# Nanobody replacements against an archaeal DUF424 family protein

The starting design is a 123-residue nanobody (VHH) modelled against an archaeal DUF424 family protein. Every structure and binding outcome here is a computed prediction, with no experiment behind it.

Target: MYVKFHIKGDRTVVAICDKDLIGKTLEDKKQCIEITERFYKGEKKTEKEVAVILQEATNINIIGKKSIALAIKQGVLDKEAVRKIKRIPHAQIYEGN

Starting nanobody: QVQLVESGGGLVQAGGSLRLSCAASGRGVSRLSIGWFRQAPGKERESVAAIMWRRGIPHYADSVKGRFTISRDNSKNTVYLQMNSLKPEDTAVYYCAAGRFVLRLLHGEPDYWGQGTQVTVSS

Computed backbone of the complex, before any changes:
Amino acid sequence: MYVKFHIKGDRTVVAICDKDLIGKTLEDKKQCIEITERFYKGEKKTEKEVAVILQEATNINIIGKKSIALAIKQGVLDKEAVRKIKRIPHAQIYEGN
Amino acid sequence: QVQLVESGGGLVQAGGSLRLSCAASGRGVSRLSIGWFRQAPGKERESVAAIMWRRGIPHYADSVKGRFTISRDNSKNTVYLQMNSLKPEDTAVYYCAAGRFVLRLLHGEPDYWGQGTQVTVSS
């Protein structure tokens, strides 16, 4: 999985993405998600490392079957909060979610 | 501006115990993960233990598992390292360190360092 930290002042947004999604544009009638290198292509992290990040981070943009499954497994994301675009699961995780 | 102040170091005989304290002050310290590093003479500084600011999850180096316990008092922004069953090999300067993410502490890349406190374990 790719993990990228976006630091703005004292806030951090963590982008988490399945490796195979980089560079894809997912679009349907209602929405468009562009999986850009600038936002998503951070460092490769192991599943164990991503699990630690998921337990600590307070603002997470997450997309992909593997990444979403891990977030649910870690108890930081309810499956009812998962959205889909072109059968690809994605979510936003905020402090207290 | 974040400040980390260590205390509780000293001289102790092998098999003894010490409790180190790290008082954190400054903006945003309640959202910093805090840990301990140590550096023995002629050796590289190494991670000892860390505690995640969120959920309070502890992490330990293999060399101290079962002997050391890290804990945090959020009301005082203070982290403690209870060191039991001390060995001469535990002799080092112990540094408090902090970071936005506990992985930075575990990888030896904290955002803030304390000044250090000496721990000496005699045989």

Numbering is sequential along each chain, with no antibody scheme. The binder's CDR2 lies against the end of a target helix, around Q55 and E56. In CDR3, F101 sits between the target's strand residues F5, T12 and V14 and its E56 and A57, while L103 rests on the helix. Binder R27 and R100 reach the target's G9–D10 loop.

Each trial modifies the best design so far, called the template.

## Trial 1: S33G and L103I

Against the template, S33G with L103I likely loses heavily on binding. In the template, S33 of CDR1 hydrogen-bonds to target E56, and L103 touches target E49, V52 and I53. Glycine removes the hydroxyl and isoleucine moves the branch point. Either could matter, but the variant has no reliable pose to inspect.

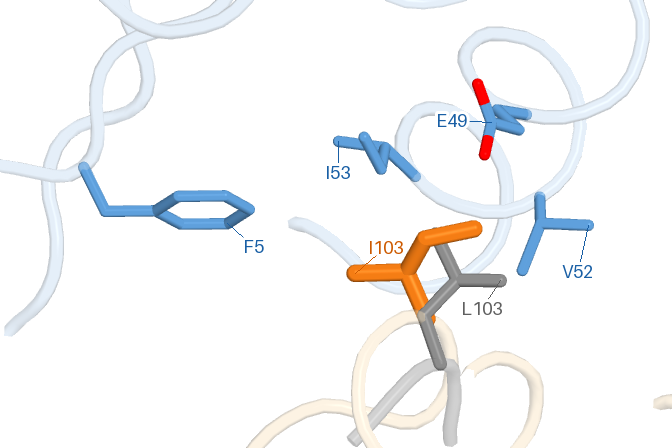
L103I near target F5, E49, V52 and I53, with the old side chain gray, the new one orange and target residues blue. These views use one predicted model apiece and draw its polar contacts as dashes; the text follows the consensus of the predictions, so the two can differ.

## Trial 2: R31Y and R100K

The R31Y/R100K variant is predicted to bind far less strongly than the template. R31 in CDR1 only grazes target T58 and E95, while R100 hydrogen-bonds to the target's G9 backbone. The variant cannot be placed confidently, so the cause stays open.

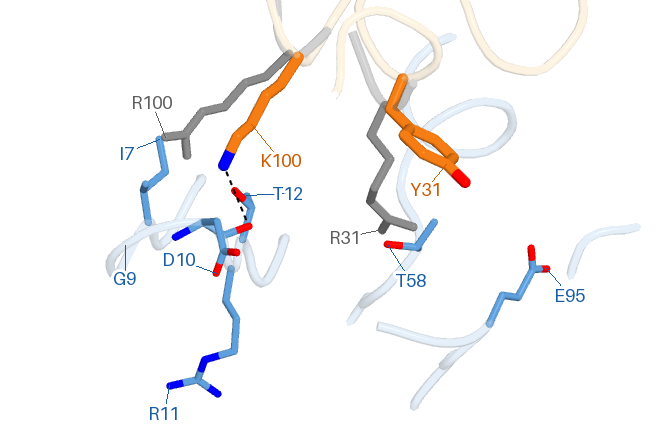
R100K and R31Y with target G9, D10, T58 and E95.

## Trial 3: R31N and I57L

For R31N with I57L, the computed effect is strongly unfavorable. I57 in CDR2 lies against target Q55, and R31 is peripheral. No dependable pose emerges, and those modest contacts do not explain so large a loss.

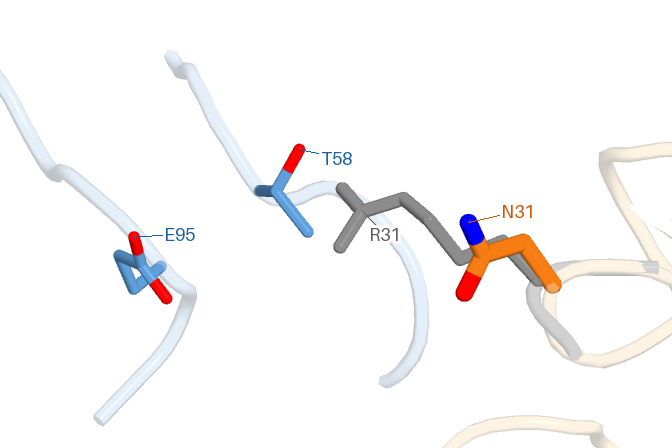
R31N beside target T58 and E95.

## Trial 4: S33A and I57T

S33A plus I57T badly hurts predicted binding. Alanine cannot make serine's hydrogen bond to target E56, and threonine offers target Q55 less nonpolar surface. Both are plausible costs, though the pose is too uncertain to check.

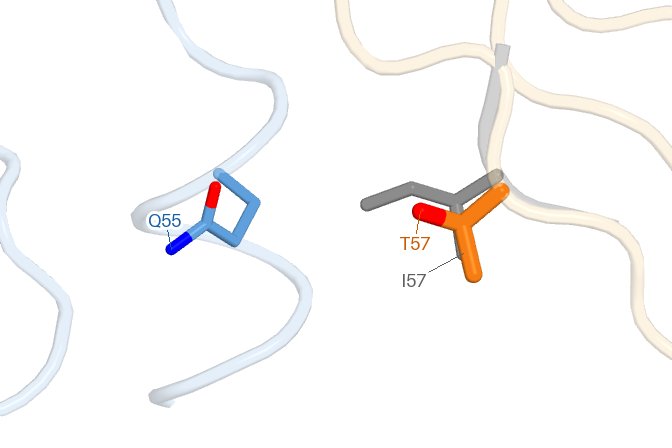
I57T near target Q55, with the variant laid onto the template's pose.

## Trial 5: R31S and R54S

Placed in the template, R31S and R54S shift predicted binding sharply downward. Binder R54 lies along target E56 and T58 and hydrogen-bonds to the A57 backbone. S54 only bonds to the E56 backbone, and S31 makes no lasting contact.

Binder R100 also loses target G9, and F101 loses target E56 and A57. This suggests that the long arginine at 54 helps seat CDR3, although R31S may contribute.

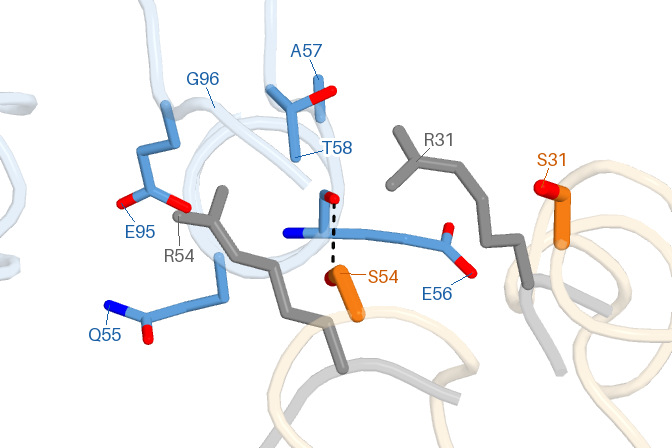
R54S and R31S with target E56, A57, T58 and E95.

## Trial 6: I57V and F101Y

Consider I57V with F101Y: expected affinity drops steeply. Valine shortens the side chain touching target Q55. Tyrosine adds a hydroxyl to the ring lying among target F5, T12, V14, E56 and A57, where it may lack room or a partner. The model finds no convincing pose.

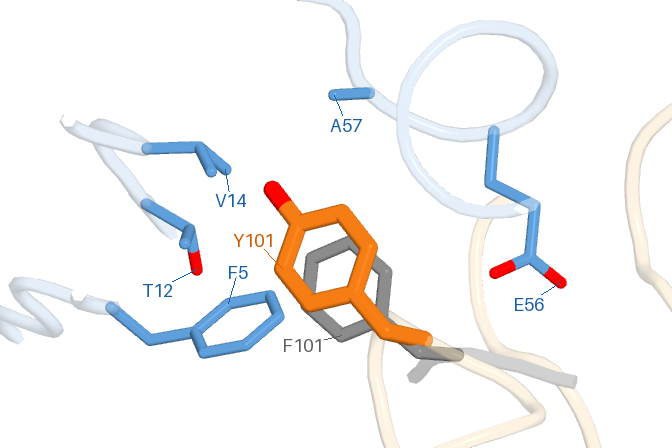
F101Y among target F5, T12, V14, E56 and A57.

## Trial 7: R100K and F101Y

R100K with F101Y likely trails the template by a wide margin. These neighbors hold the target's G9 backbone and its strand face, respectively, and the variant's placement is unresolved. Both replacements have appeared with other partners, never alone, so neither can be singled out.

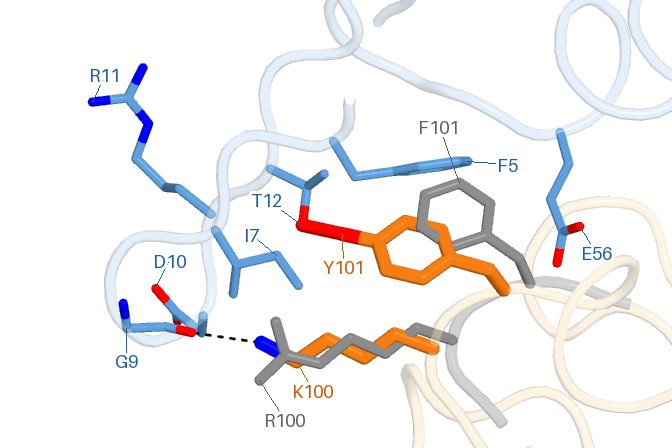
F101Y and R100K near target F5, G9, T12 and E56.

## Trial 8: S33N and R100Y

The S33N/R100Y variant is modelled as a much weaker binder. Asparagine may be too bulky for serine's spot beside target E56, and a rigid tyrosine may not reach the target's G9 backbone as arginine does. No trustworthy pose tests either idea.

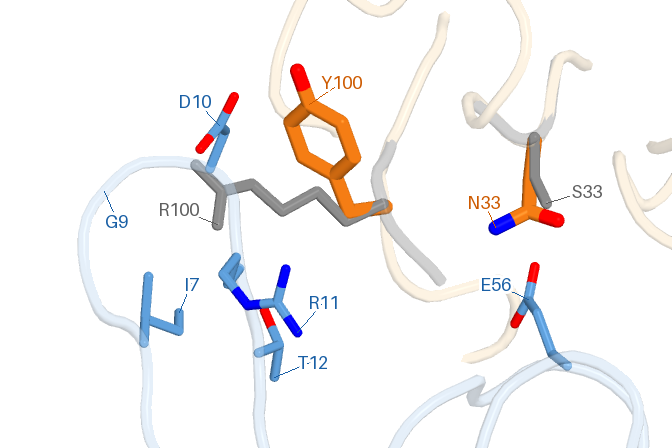
R100Y and S33N near target G9, D10 and E56, with the variant laid onto the template's pose.

## Trial 9: R100L and F101A

The predicted effect of R100L with F101A is very unfavorable. Leucine's side chain cannot hydrogen-bond to target G9, and alanine removes the ring covering target F5, T12 and V14. Losing both plausibly explains why no clear pose forms.

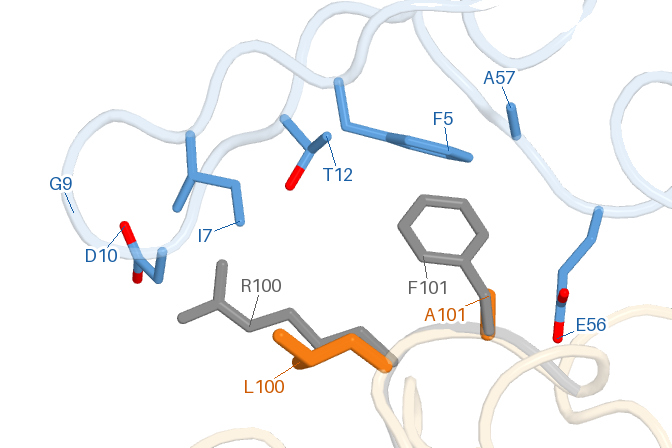
F101A and R100L near target F5, G9 and T12, with the variant laid onto the template's pose.

## Trial 10: R27Y and F101L

R27Y plus F101L greatly hurts computed binding. Tyrosine gives up the charge behind R27's salt bridge to target D10. Leucine keeps position 101 hydrophobic but lacks the broad, flat ring. The pose is uncertain, and either could be responsible.

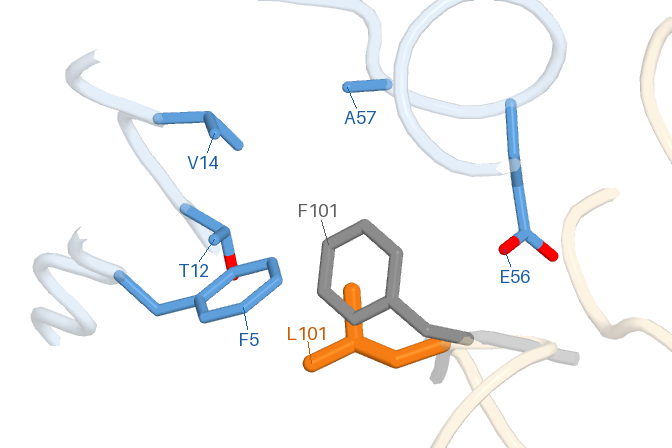
F101L among target F5, T12, V14, E56 and A57.

## Trial 11: M52Y and F101Y

In the template, M52Y and F101Y push predicted binding far down. The binder's flexible M52 fits against target V52, Q55 and E56, where a ring may be awkward. As in the earlier pairings that add a hydroxyl to F101, no credible pose results.

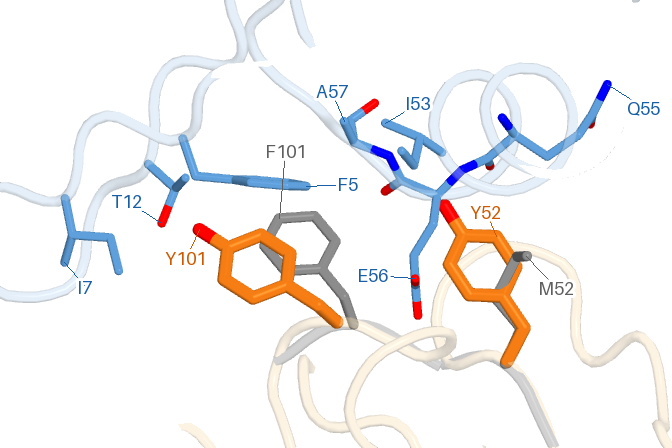
F101Y and M52Y near target F5, T12, Q55 and E56, with the variant laid onto the template's pose.

## Trial 12: R27S and R100S

With R27S and R100S, expected affinity is lowered. S27 loses the salt bridge to target D10, and S100 trades the bond to target G9 for a glancing touch on E56. The binder still docks, so the arginines appear helpful but not essential for the pose.

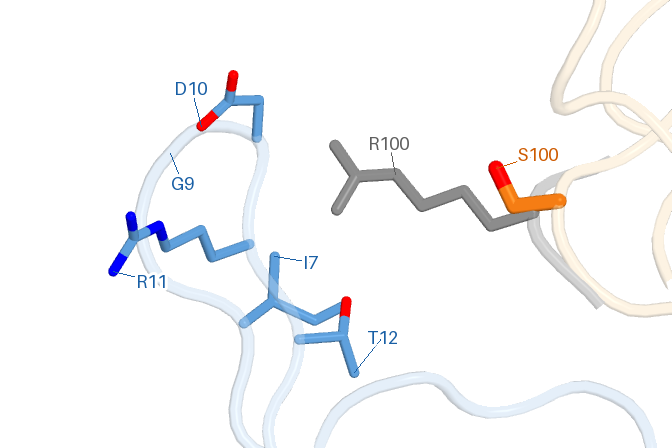
R100S beside target I7, G9, D10 and T12.

## Trial 13: L32Y and R104F

L32Y with R104F likely beats the template by a wide margin. R104 in CDR3 has no stable contact, whereas F104 packs against target F5 and I7. Binder F101 now reaches I7 too.

The phenylalanines probably form a shared hydrophobic cluster on the target's strand, which suits a ring better than a charge. Position 32 in CDR1 stays off the target, though an indirect contribution remains possible. This variant becomes the template.

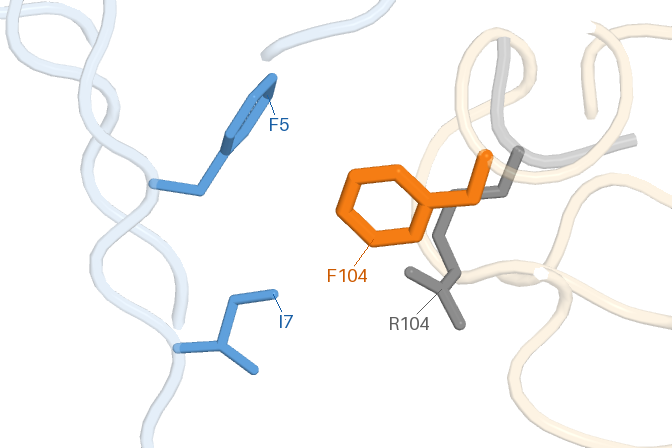
R104F with target F5 and I7.

## Trial 14: F101M and L103Q

The F101M/L103Q variant is predicted to bind much less strongly than the new template. Methionine replaces the ring in that cluster, and glutamine brings a polar amide against target V52 and I53. Both may weaken nonpolar packing, and the pose becomes unreliable.

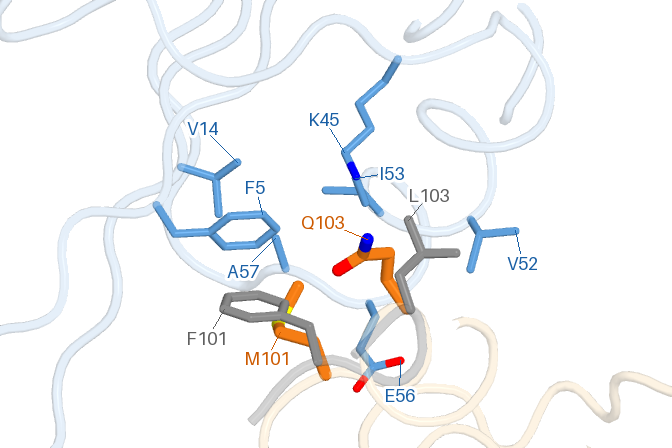
F101M and L103Q near target F5, V14, V52 and I53.

## Trial 15: G28N and G99A

For G28N with G99A, the computed effect is favorable. G28 in CDR1 only brushes target D10, while N28 rests against it. Position 99 in CDR3 remains off the target, and binder L103 swaps target V52 for K45.

The added contact may help, as may stiffer loops after losing the glycines. Both replacements carry forward into the template.

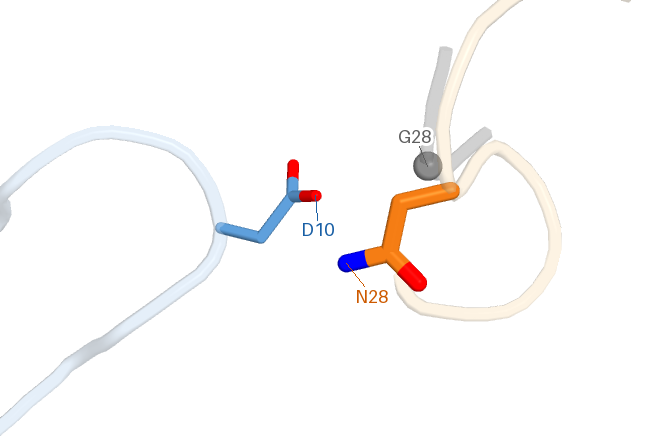
G28N beside target D10.

## Trial 16: R54K and R100K

R54K plus R100K hurts predicted binding. In this template, R54 forms a salt bridge with target E95. K54 keeps that bridge and the bond to target A57, but packs less against E95. K100 keeps the backbone bond to target G9 and touches I7, but lacks R100's bond to the D10 backbone.

Charge is preserved, so arginine's broader hydrogen-bonding head probably matters at one or both sites.

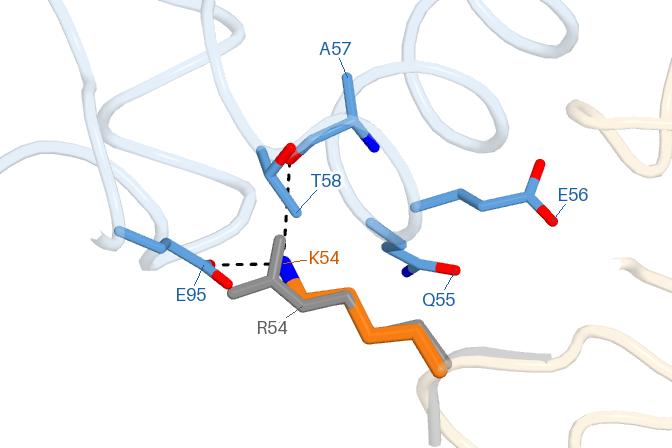
R54K with target E56, A57 and E95.

## Trial 17: F104R and H107K

Placed in the template, F104R and H107K shift modelled binding steeply downward. R104 gives up target F5 and I7. H107 in CDR3 hydrogen-bonds to target E49, whereas K107 sits near target K45, probably repelling it.

Binder N28, F101 and L103 also lose target D10, I7 and K45, respectively, though L103 regains V52. This fits a role for F104 without isolating it.

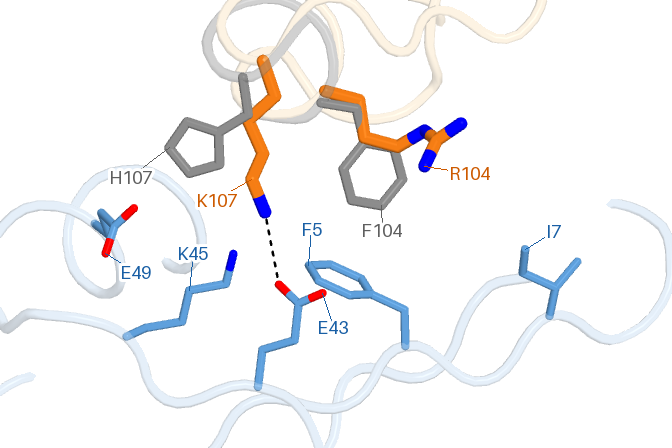
H107K and F104R with target F5, I7, K45 and E49.

## Trial 18: S33T and V102L

Consider S33T with V102L: predicted affinity falls far below the template's. T33 keeps the hydrogen bond to target E56. L102 in CDR3 keeps its backbone bond to E56, but packs on target V52 instead of E56.

Binder R55 loses its packing and backbone bond with target Q55, and L103 loses target K45. The extra bulk may nudge the loops out of place.

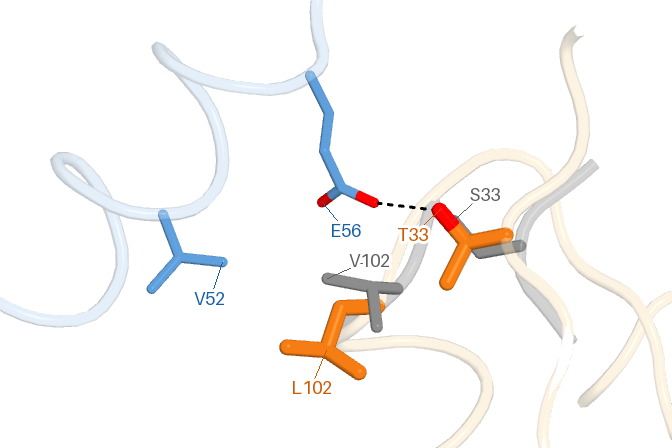
V102L and S33T beside target V52 and E56.

## What this target wants

The best design is the variant from trial 15, carrying G28N, L32Y, G99A and R104F. It has a confidently modelled interface and is predicted to bind far better than the start.

Final nanobody: QVQLVESGGGLVQAGGSLRLSCAASGRNVSRYSIGWFRQAPGKERESVAAIMWRRGIPHYADSVKGRFTISRDNSKNTVYLQMNSLKPEDTAVYYCAAARFVLFLLHGEPDYWGQGTQVTVSS

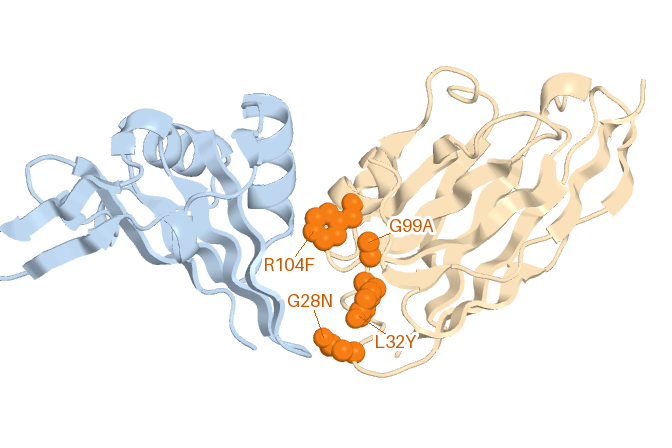
The final complex, with the target pale blue, the binder pale orange and side chains that differ from the start as orange spheres.

The predictions favor phenylalanines at binder positions 101 and 104 over the target's strand face around F5 and I7, with L103 on the helix. They favor compact S33 and V102 at target E56, with M52, W53 and R55 packed around that end of the helix.

At the edges, they favor arginine at 27 and 100 for the target's G9–D10 loop, with N28 alongside, and arginine at 54 for target A57 and E95. H107 supplies a hydrogen bond to target E49.

The modelled results argue against replacing F101, shortening those arginines, adding bulk near target E56, or placing positive charge beside target K45. Since all replacements came in pairs, these preferences for individual positions remain inferences.